A phenylalanine on a loop, just ahead of a helix rich in isoleucine and leucine, marks this site on the target, a bacterial cell division inhibitor. The binder is a helical minibinder of 81 residues. All structures and effects on binding described here are a prediction model's presumably reasonable guesses, and none is measured.

Target sequence: MYYQFKREQILKTDINTIWKFASSPENLKIITPDYMNFKITTKDLKKSIYPGMIITYSVSPVFNFPMNWVTEITCVKDREYFVDVQKMGPYKMWHHQHFFEKKNQNILMTDIVTYIPPFGILGSIANIILIEKKLKAIFDYRENKMNLIFNN

Starting binder sequence: SALETVETQRAMAEAILEHLPDDEELRRIARELRAIFEEARELLEADPDPDEERLEEIRERRDRALRRFLRYARRYVRENQ

Structure prediction before any mutation:
């Protein structure tokens, strides 16, 4: 059973500025809560994403258990969208679409996460009780940081 | 490994228990699941290749408890949203 989580946010910026920020992997830590202990572990990390790029990191999101996560950037359309998928990590499936579109003088940023929790029925229970709530909290933090950076 | 998998499941069950709504039936079933995962972990720690009949008994208890939990959790969320 799969689930989908969607967030939209208006940013007072231009497409070039938001794209440079969002397409730079080092900026992931800026928008990730400290309690996740997020650390990029990729050697020789390139400054901009490209299709086929592998990003590795260590994170402790929900269980106080450090996990290794391997992400592939599968699609990049410059100043429009990119897609990252989990190649190794806590989910059975994780697919994250990042869209950026002009809306009047602002940018509409859209995140769509499609995921399958691990462990079958236990994962479905975990989704109902805590996973959706934790994802909301992570994206609430991200939204607040993006507001501070772009909408102040 | 099988032990790492069971430990991750145990940690997930623990996290679910920490975030459960204040409902006695949900908490009771969650504690039952926690105990079942603990039993599996202890079995695998003592013997990495344990008797298949014993593993199947644990799986059957787990699956019954998981199905009960899922039914109650869906109803609870529907009725309290």
């Amino acid at each position: 059973m799969y689930y989908q989580f969607k967030r939209e946010q208006i940013l007072k910026t231009d497409i070039n500025t938001i794209w440079k920020f969002a397409s730079s992997p080092e900026n992931l830590k800026i928008i990730t809560p400290d309690y996740m202990n997020f650390k990029i572990t990729t050697k020789d990390l390139k400054k901009s994403i490209y299709p086929g790029m592998i990003i590795t990191y260590s994170v402790s999101p929900v269980f106080n258990f450090p996990m290794n996560w391997v992400t592939e950037i599968t699609c990049v359309k410059d100043r429009e969208y990119f897609v990252d998928v989990q190649k190794m990590g806590p989910y059975k499936m994780w697919h994250h679409q990042h869209f950026f579109e002009k809306k009047n003088q602002n940018i509409l940023m859209t995140d769509i996460v499609t995921y399958i929790p691990p462990f079958g029925i236990l994962g479905s229970i975990a989704n109902i009780i805590l996973i959706e709530k934790k994802l909301k909290a992570i994206f609430d933090y991200r939204e607040n940081k993006m507001n501070l950076i772009f909408n102040n | 490994s099988a032990l790492e998998t069971v430990e991750t499941q145990r940690a997930m069950a623990e996290a679910i228990l920490e975030h459960l709504p204040d409902d006695e039936e949900l908490r009771r079933i969650a504690r039952e699941l926690r105990a079942i995962f603990e039993e599996a972990r202890e079995l695998l720690e003592a013997d990495p290749d344990p008797d298949e009949e014993r593993l199947e008994e644990i799986r059957e208890r787990r699956d019954r408890a998981l199905r009960r939990f899922l039914r109650y959790a869906r109803r609870y969320v529907r009725e309290n949203q």

Each step makes one or more substitutions in the incumbent, the best-ranked binder so far, and is compared with it.

Step 1, p.Thr5Gly in helix 1, ranks worse. Thr5 only grazes target Phe119, yet the glycine variant cannot be placed confidently on the target. Glycine's low helix propensity may matter more than that small contact.

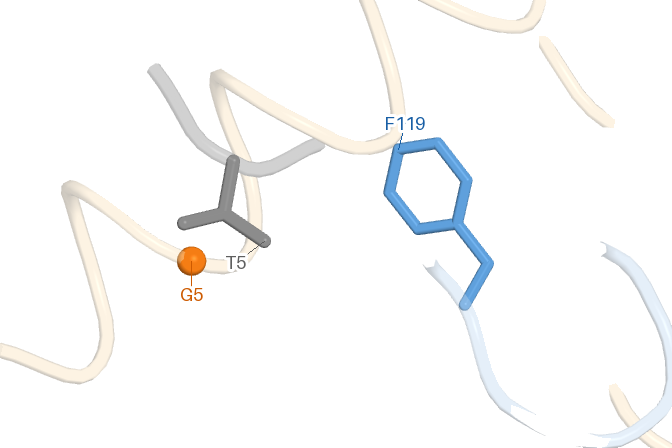
The p.Thr5Gly substitution beside target Phe119, with the old side chain in gray, the new residue in orange and the target in blue. Dashes in these pictures mark polar contacts in a single prediction; the text goes by what most predictions agree on, which may be fewer bonds.

Step 2, p.Pro21Met in the loop after helix 1, comes out behind in the prediction. Pro21 lightly brushes target Ile129, and with methionine the binding mode is uncertain. Proline's rigidity may help shape this turn.

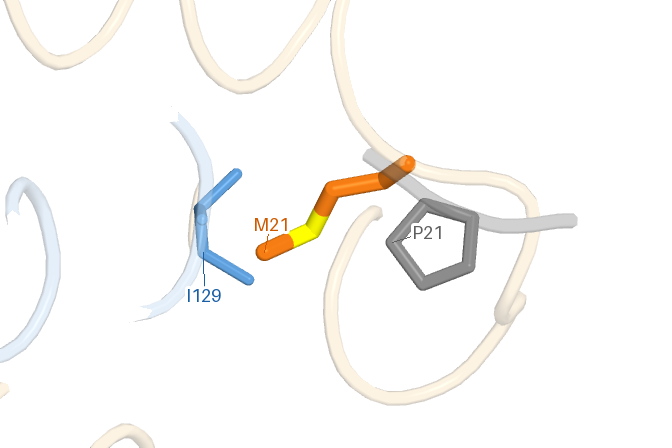
The p.Pro21Met variant overlaid on the earlier pose, near target Ile129.

In step 3, p.Thr5Ile + p.Leu66Phe is inferior by the score. Thr5 is peripheral, whereas Leu66 in helix 3 rests against target Ile121 and Leu122. No reliable complex emerges. A rigid ring may fit poorly against these branched side chains, but neither substitution is tested alone.

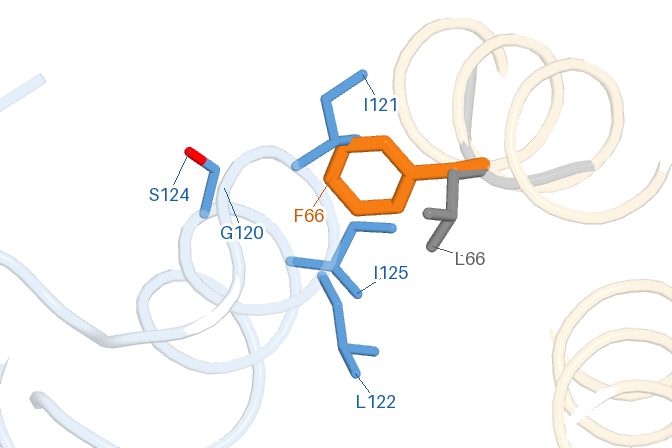
The p.Leu66Phe substitution overlaid on the earlier pose, with target Ile121, Leu122 and Ile125.

Step 4, p.Phe37Gly + p.Leu70Ile, has lower predicted affinity. Phe37 in helix 2 meets target Leu122, and Leu70 in helix 3 covers target Ile121, Ser124 and Ile125. The variant's placement is doubtful. Removing the ring could leave a cavity, and isoleucine's branching near the backbone could disturb the fit of helix 3.

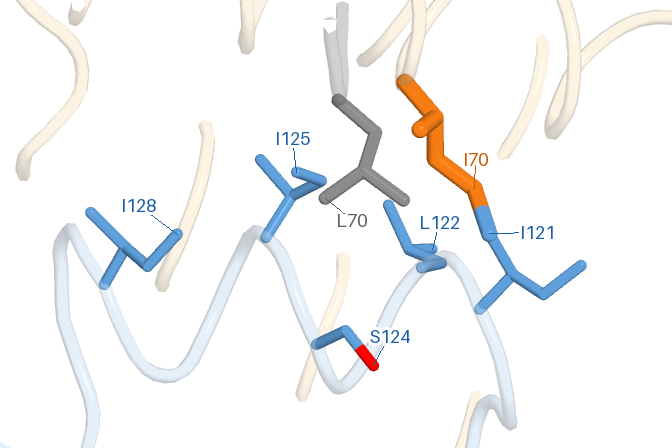
The p.Leu70Ile substitution with target Ile121, Ser124 and Ile125.

Step 5 combines p.Leu66Val + p.Arg67Ile in helix 3 and ranks worse. Leu66 lies against target Ile121 and Leu122, while Arg67 just reaches Ile121. Valine may be too short to replace leucine, although the new complex is too uncertain to show this. The starting design remains the incumbent.

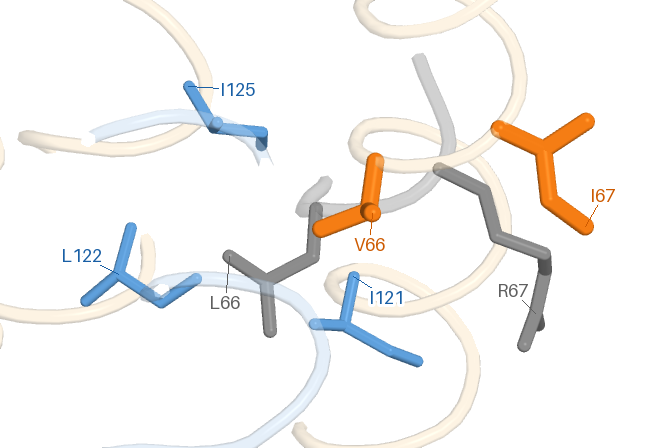
The p.Leu66Val + p.Arg67Ile pair with target Ile121, Leu122 and Ile125.

Step 6, p.Thr8Gln + p.Phe69Met, ranks far better and becomes the incumbent. The partners are unchanged: position 8 in helix 1 still meets target Phe119, and position 69 in helix 3 still meets target Ile125. Glutamine is longer than threonine and favors a helix more, while flexible methionine may conform to an isoleucine better than a flat ring does. Either or both could account for the gain.

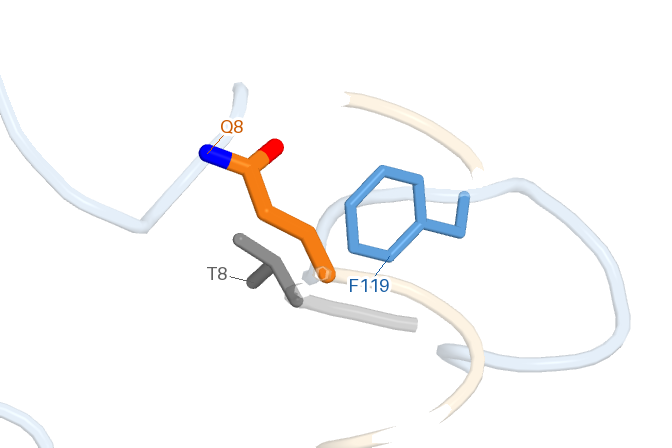
The p.Thr8Gln substitution beside target Phe119.

Step 7, p.Gln9Tyr + p.Ala73Trp, comes out far behind in the prediction. Gln9 in helix 1 sits against target Phe119 and Leu122, and Ala73 in helix 3 against target Ile128 and Ile129. The model finds no convincing arrangement for the variant, perhaps because one or both positions lack room for an aromatic ring.

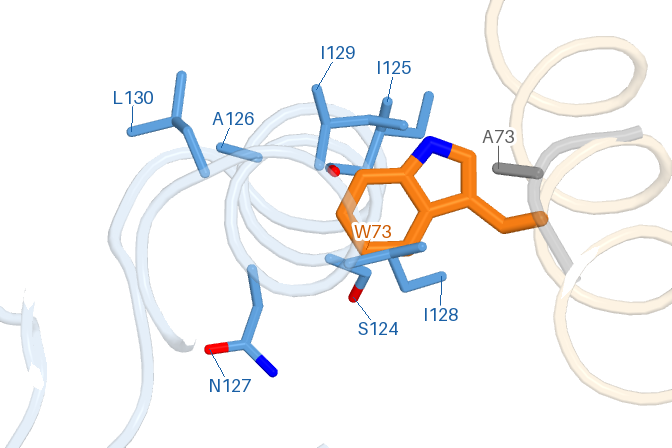
The p.Ala73Trp substitution overlaid on the earlier pose, along target Ser124 to Leu130.

In step 8, p.Glu18Trp in helix 1 is superior by the score and is carried forward. Glu18 skims target Phe63, and the tryptophan makes no consistent contact with the target. The contacts do not explain the improvement.

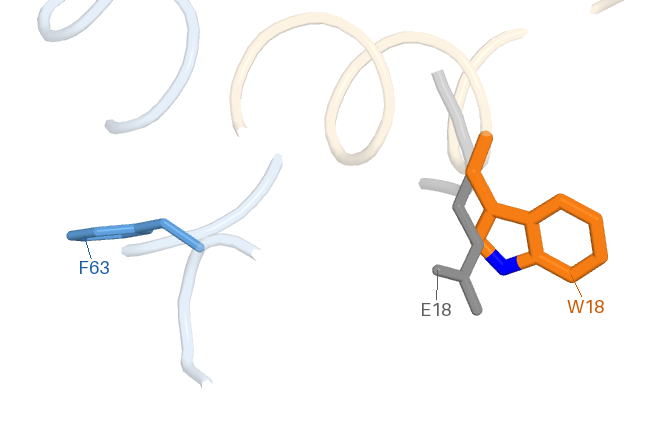
The p.Glu18Trp substitution with target Phe63.

Step 9, p.Ala13Val in helix 1, ranks about level with the incumbent and is not kept. Valine turns a marginal contact with target Leu122 into proper packing, and binder Leu70 gains target Ser124. The added contact brings no clear predicted benefit in this background.

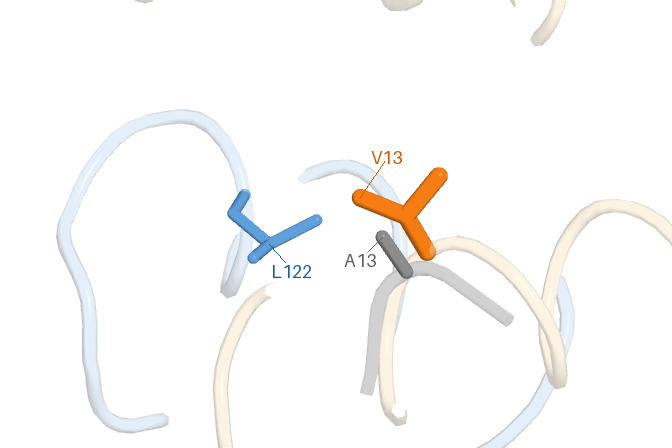
The p.Ala13Val substitution beside target Leu122.

With p.Gln9Asn in step 10, predicted affinity is far lower. Gln9 spans target Phe119 and Leu122, whereas the asparagine variant has no dependable placement. The amide is retained, so the loss may reflect shorter reach or asparagine's poorer fit in a helix.

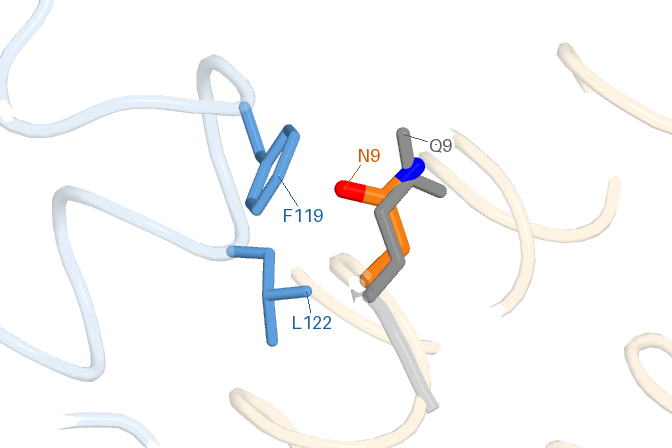
The p.Gln9Asn variant overlaid on the earlier pose, with target Phe119 and Leu122.

Step 11, p.Trp18Ser + p.Leu70Gln, ranks far worse. Trp18 has no regular target partner, but Leu70 lies on target Ile121 and Ile125, and the variant's binding mode is unresolved. A polar amide facing these isoleucines is a plausible cause, though the serine may contribute.

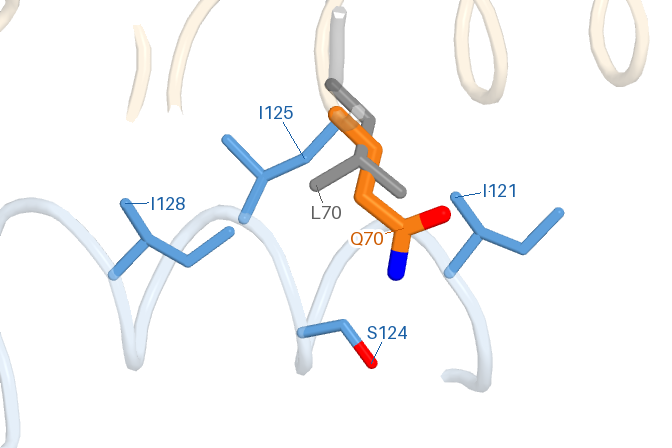
The p.Leu70Gln substitution with target Ile121, Ser124, Ile125 and Ile128.

Step 12, p.Leu66Phe + p.Met69Leu in helix 3, is far inferior by the score. Leu66 engages target Ile121 and Leu122, and Met69 target Ile125; no trustworthy complex results once they change. Phe66 also features in step 3, which casts suspicion on it, but leucine may equally lack methionine's flexibility at position 69.

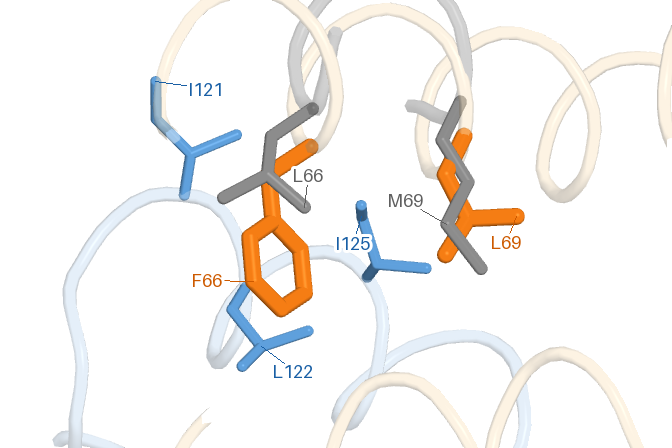
The p.Leu66Phe + p.Met69Leu variant overlaid on the earlier pose, with target Ile121, Leu122 and Ile125.

Step 13, p.Arg74Thr in helix 3, comes out behind in the prediction. Both side chains only graze target Ile128, but contacts shift elsewhere. Binder Ile16 and Phe37 gain target Leu122, and binder Leu70 gains target Ser124, while binder Thr5, Asp63 and Ala73 lose target Phe119, Ile121 and Ile129, respectively. The effect may be indirect, through a less stable helix or a changed seating.

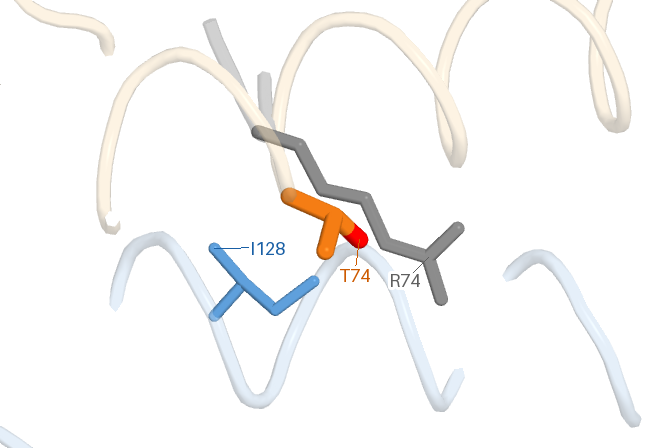
The p.Arg74Thr substitution beside target Ile128.

Step 14, p.Ala13Val + p.Trp18Glu, has higher predicted affinity and becomes the incumbent. Val13 settles against target Leu122, and the restored Glu18 brushes target Asn64. Binder Met12, Ala15 and Leu70 gain target Phe65, Asn64 and Ser124, respectively, while binder Thr5 loses target Phe119. Helix 1 thus seems to engage the target loop around Asn64 more fully. Since valine is neutral alongside Trp18, and tryptophan beats glutamate alongside Ala13, the two positions appear to depend on each other.

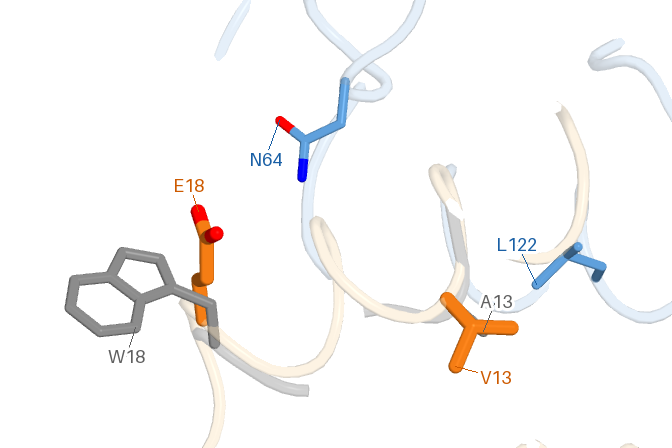
The p.Ala13Val + p.Trp18Glu pair with target Asn64 and Leu122.

Step 15, p.Ile16Asn + p.Leu20Gly, ranks far worse. Ile16 in helix 1 nestles among target Ile125, Ala126, Ile129 and Leu130, and Leu20 in the following loop also covers Ile129. The variant cannot be positioned with confidence, probably because an amide and a glycine offer this nonpolar patch little to bury itself against.

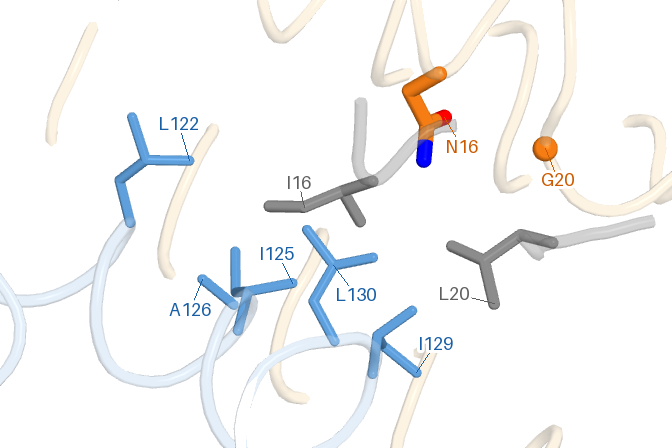
The p.Ile16Asn + p.Leu20Gly variant overlaid on the earlier pose, with target Ile125, Ala126, Ile129 and Leu130.

In step 16, p.Ala15Phe in helix 1 is inferior by the score. Alanine fits against target Phe63 and Asn64, whereas phenylalanine meets target Val62 instead. Binder Phe37 gains target Leu122, but binder Gln8, Ala11 and Met12 lose target Phe65, Asn64 and Phe63, respectively. The ring seems to hold the target loop away from helix 1.

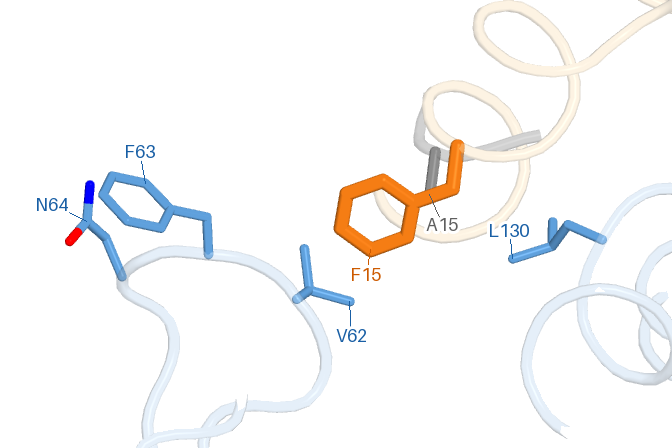
The p.Ala15Phe substitution with target Val62, Phe63, Asn64 and Leu130.

Step 17, p.Ala15Asn + p.His19Ile in helix 1, comes out far behind in the prediction. Asn15 gives up target Phe63 and Asn64 and only skims target Leu130, while Ile19 keeps histidine's contact with Leu130 and adds target Ile129. Binder Thr5 and Phe37 gain target Phe119 and Leu122, respectively, but binder Gln8, Ala11 and Met12 lose the same loop contacts as in step 16. That repetition suggests position 15 needs to stay small, without clearing Ile19.

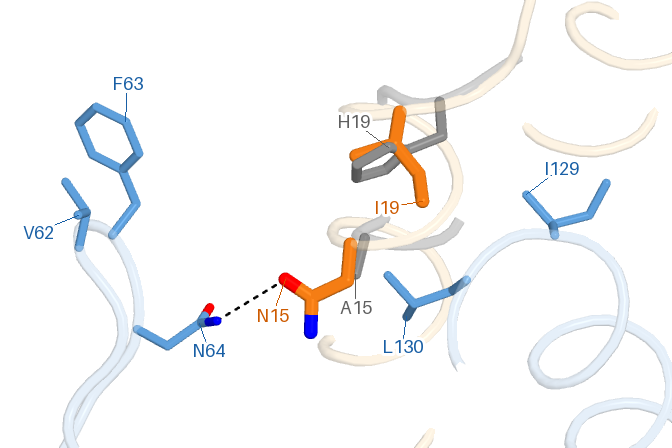
The p.Ala15Asn + p.His19Ile pair with target Phe63, Asn64, Ile129 and Leu130.

Step 18, p.Met12Ala in helix 1, lowers predicted affinity. Met12 forms a backbone-to-backbone hydrogen bond with target Phe63 and lies among target Phe63, Phe65, Pro118, Phe119, Leu122 and Ala126. Alanine retains only the packing against Phe63. Binder Ala11 and Ala15 also lose target Asn64, and binder Ile16 loses target Leu130, although binder Phe37 gains target Leu122. Methionine's length presumably lets it bridge both target loops and the helix.

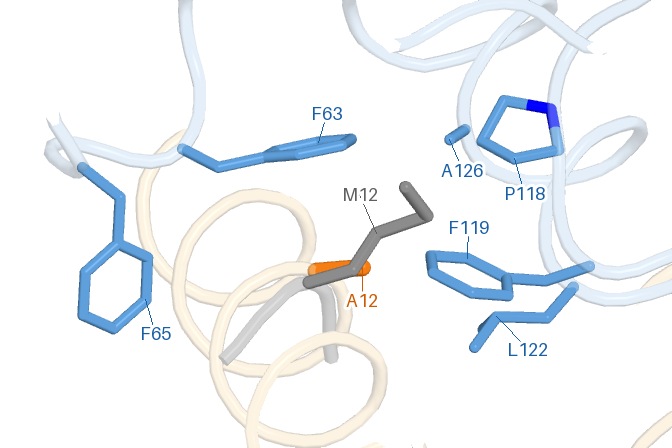
The p.Met12Ala substitution among target Phe63, Phe65, Pro118, Phe119, Leu122 and Ala126.

Step 19, p.Met69Gln + p.Ala73Thr in helix 3, ranks far worse. Met69 covers target Ile125, and Ala73 sits close to target Ile128 and Ile129. The variant yields no credible complex. Both substitutions bring polar groups to an isoleucine surface, where they would probably shed water without finding hydrogen-bond partners.

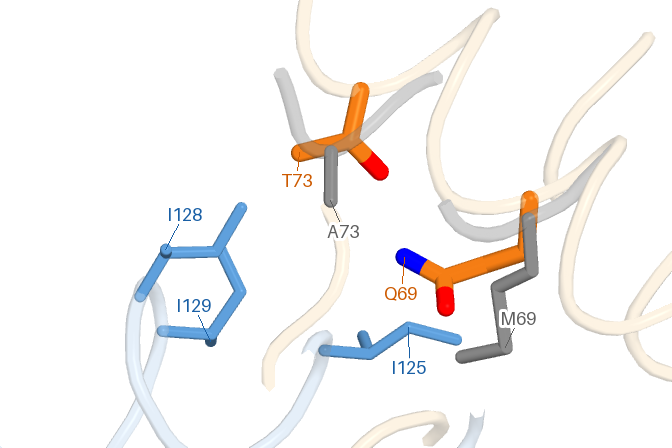
The p.Met69Gln + p.Ala73Thr variant overlaid on the earlier pose, with target Ile125, Ile128 and Ile129.

The best design overall is that of step 14, which differs from the start by p.Thr8Gln + p.Ala13Val + p.Phe69Met. It ranks far better than the start, and its interface is predicted with confidence.

Final binder sequence: SALETVEQQRAMVEAILEHLPDDEELRRIARELRAIFEEARELLEADPDPDEERLEEIRERRDRALRRMLRYARRYVRENQ

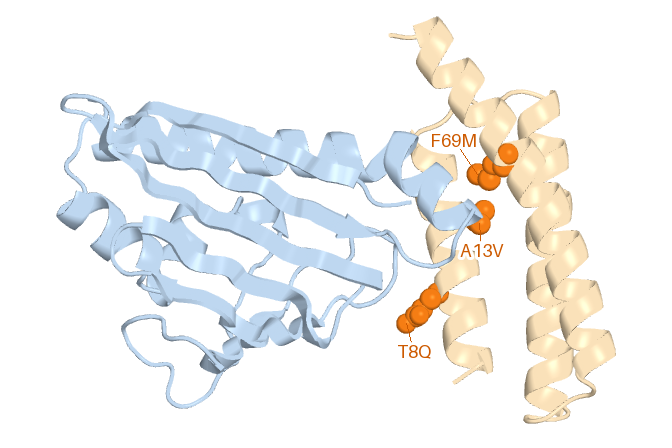
The final complex, with the target in pale blue, the binder in pale orange and the side chains that differ from the start as orange spheres.

The predictions favor a largely nonpolar binder face with closely matched side-chain sizes. On helix 1, they favor long, flexible Met12 between the target's loops and helix, small Ala15 against target Phe63 and Asn64, and glutamines at positions 8 and 9 over target Phe119. Binder Ile16 and Leu20 supply aliphatic cover around target Ile129, and binder Val13, favored together with Glu18, meets target Leu122. On helix 3, the preferred set is Leu66, Met69, Leu70 and a small Ala73 along the target's isoleucines, although the evidence there comes from paired substitutions. The predictions disfavor shortening binder positions 9 or 12, enlarging position 15, and placing glycine at 5, methionine at 21 or threonine at 74. Less certainly, they also disfavor aromatic bulk at 9, 66 or 73, glycine at 20 or 37, and polar side chains at 16, 69, 70 or 73.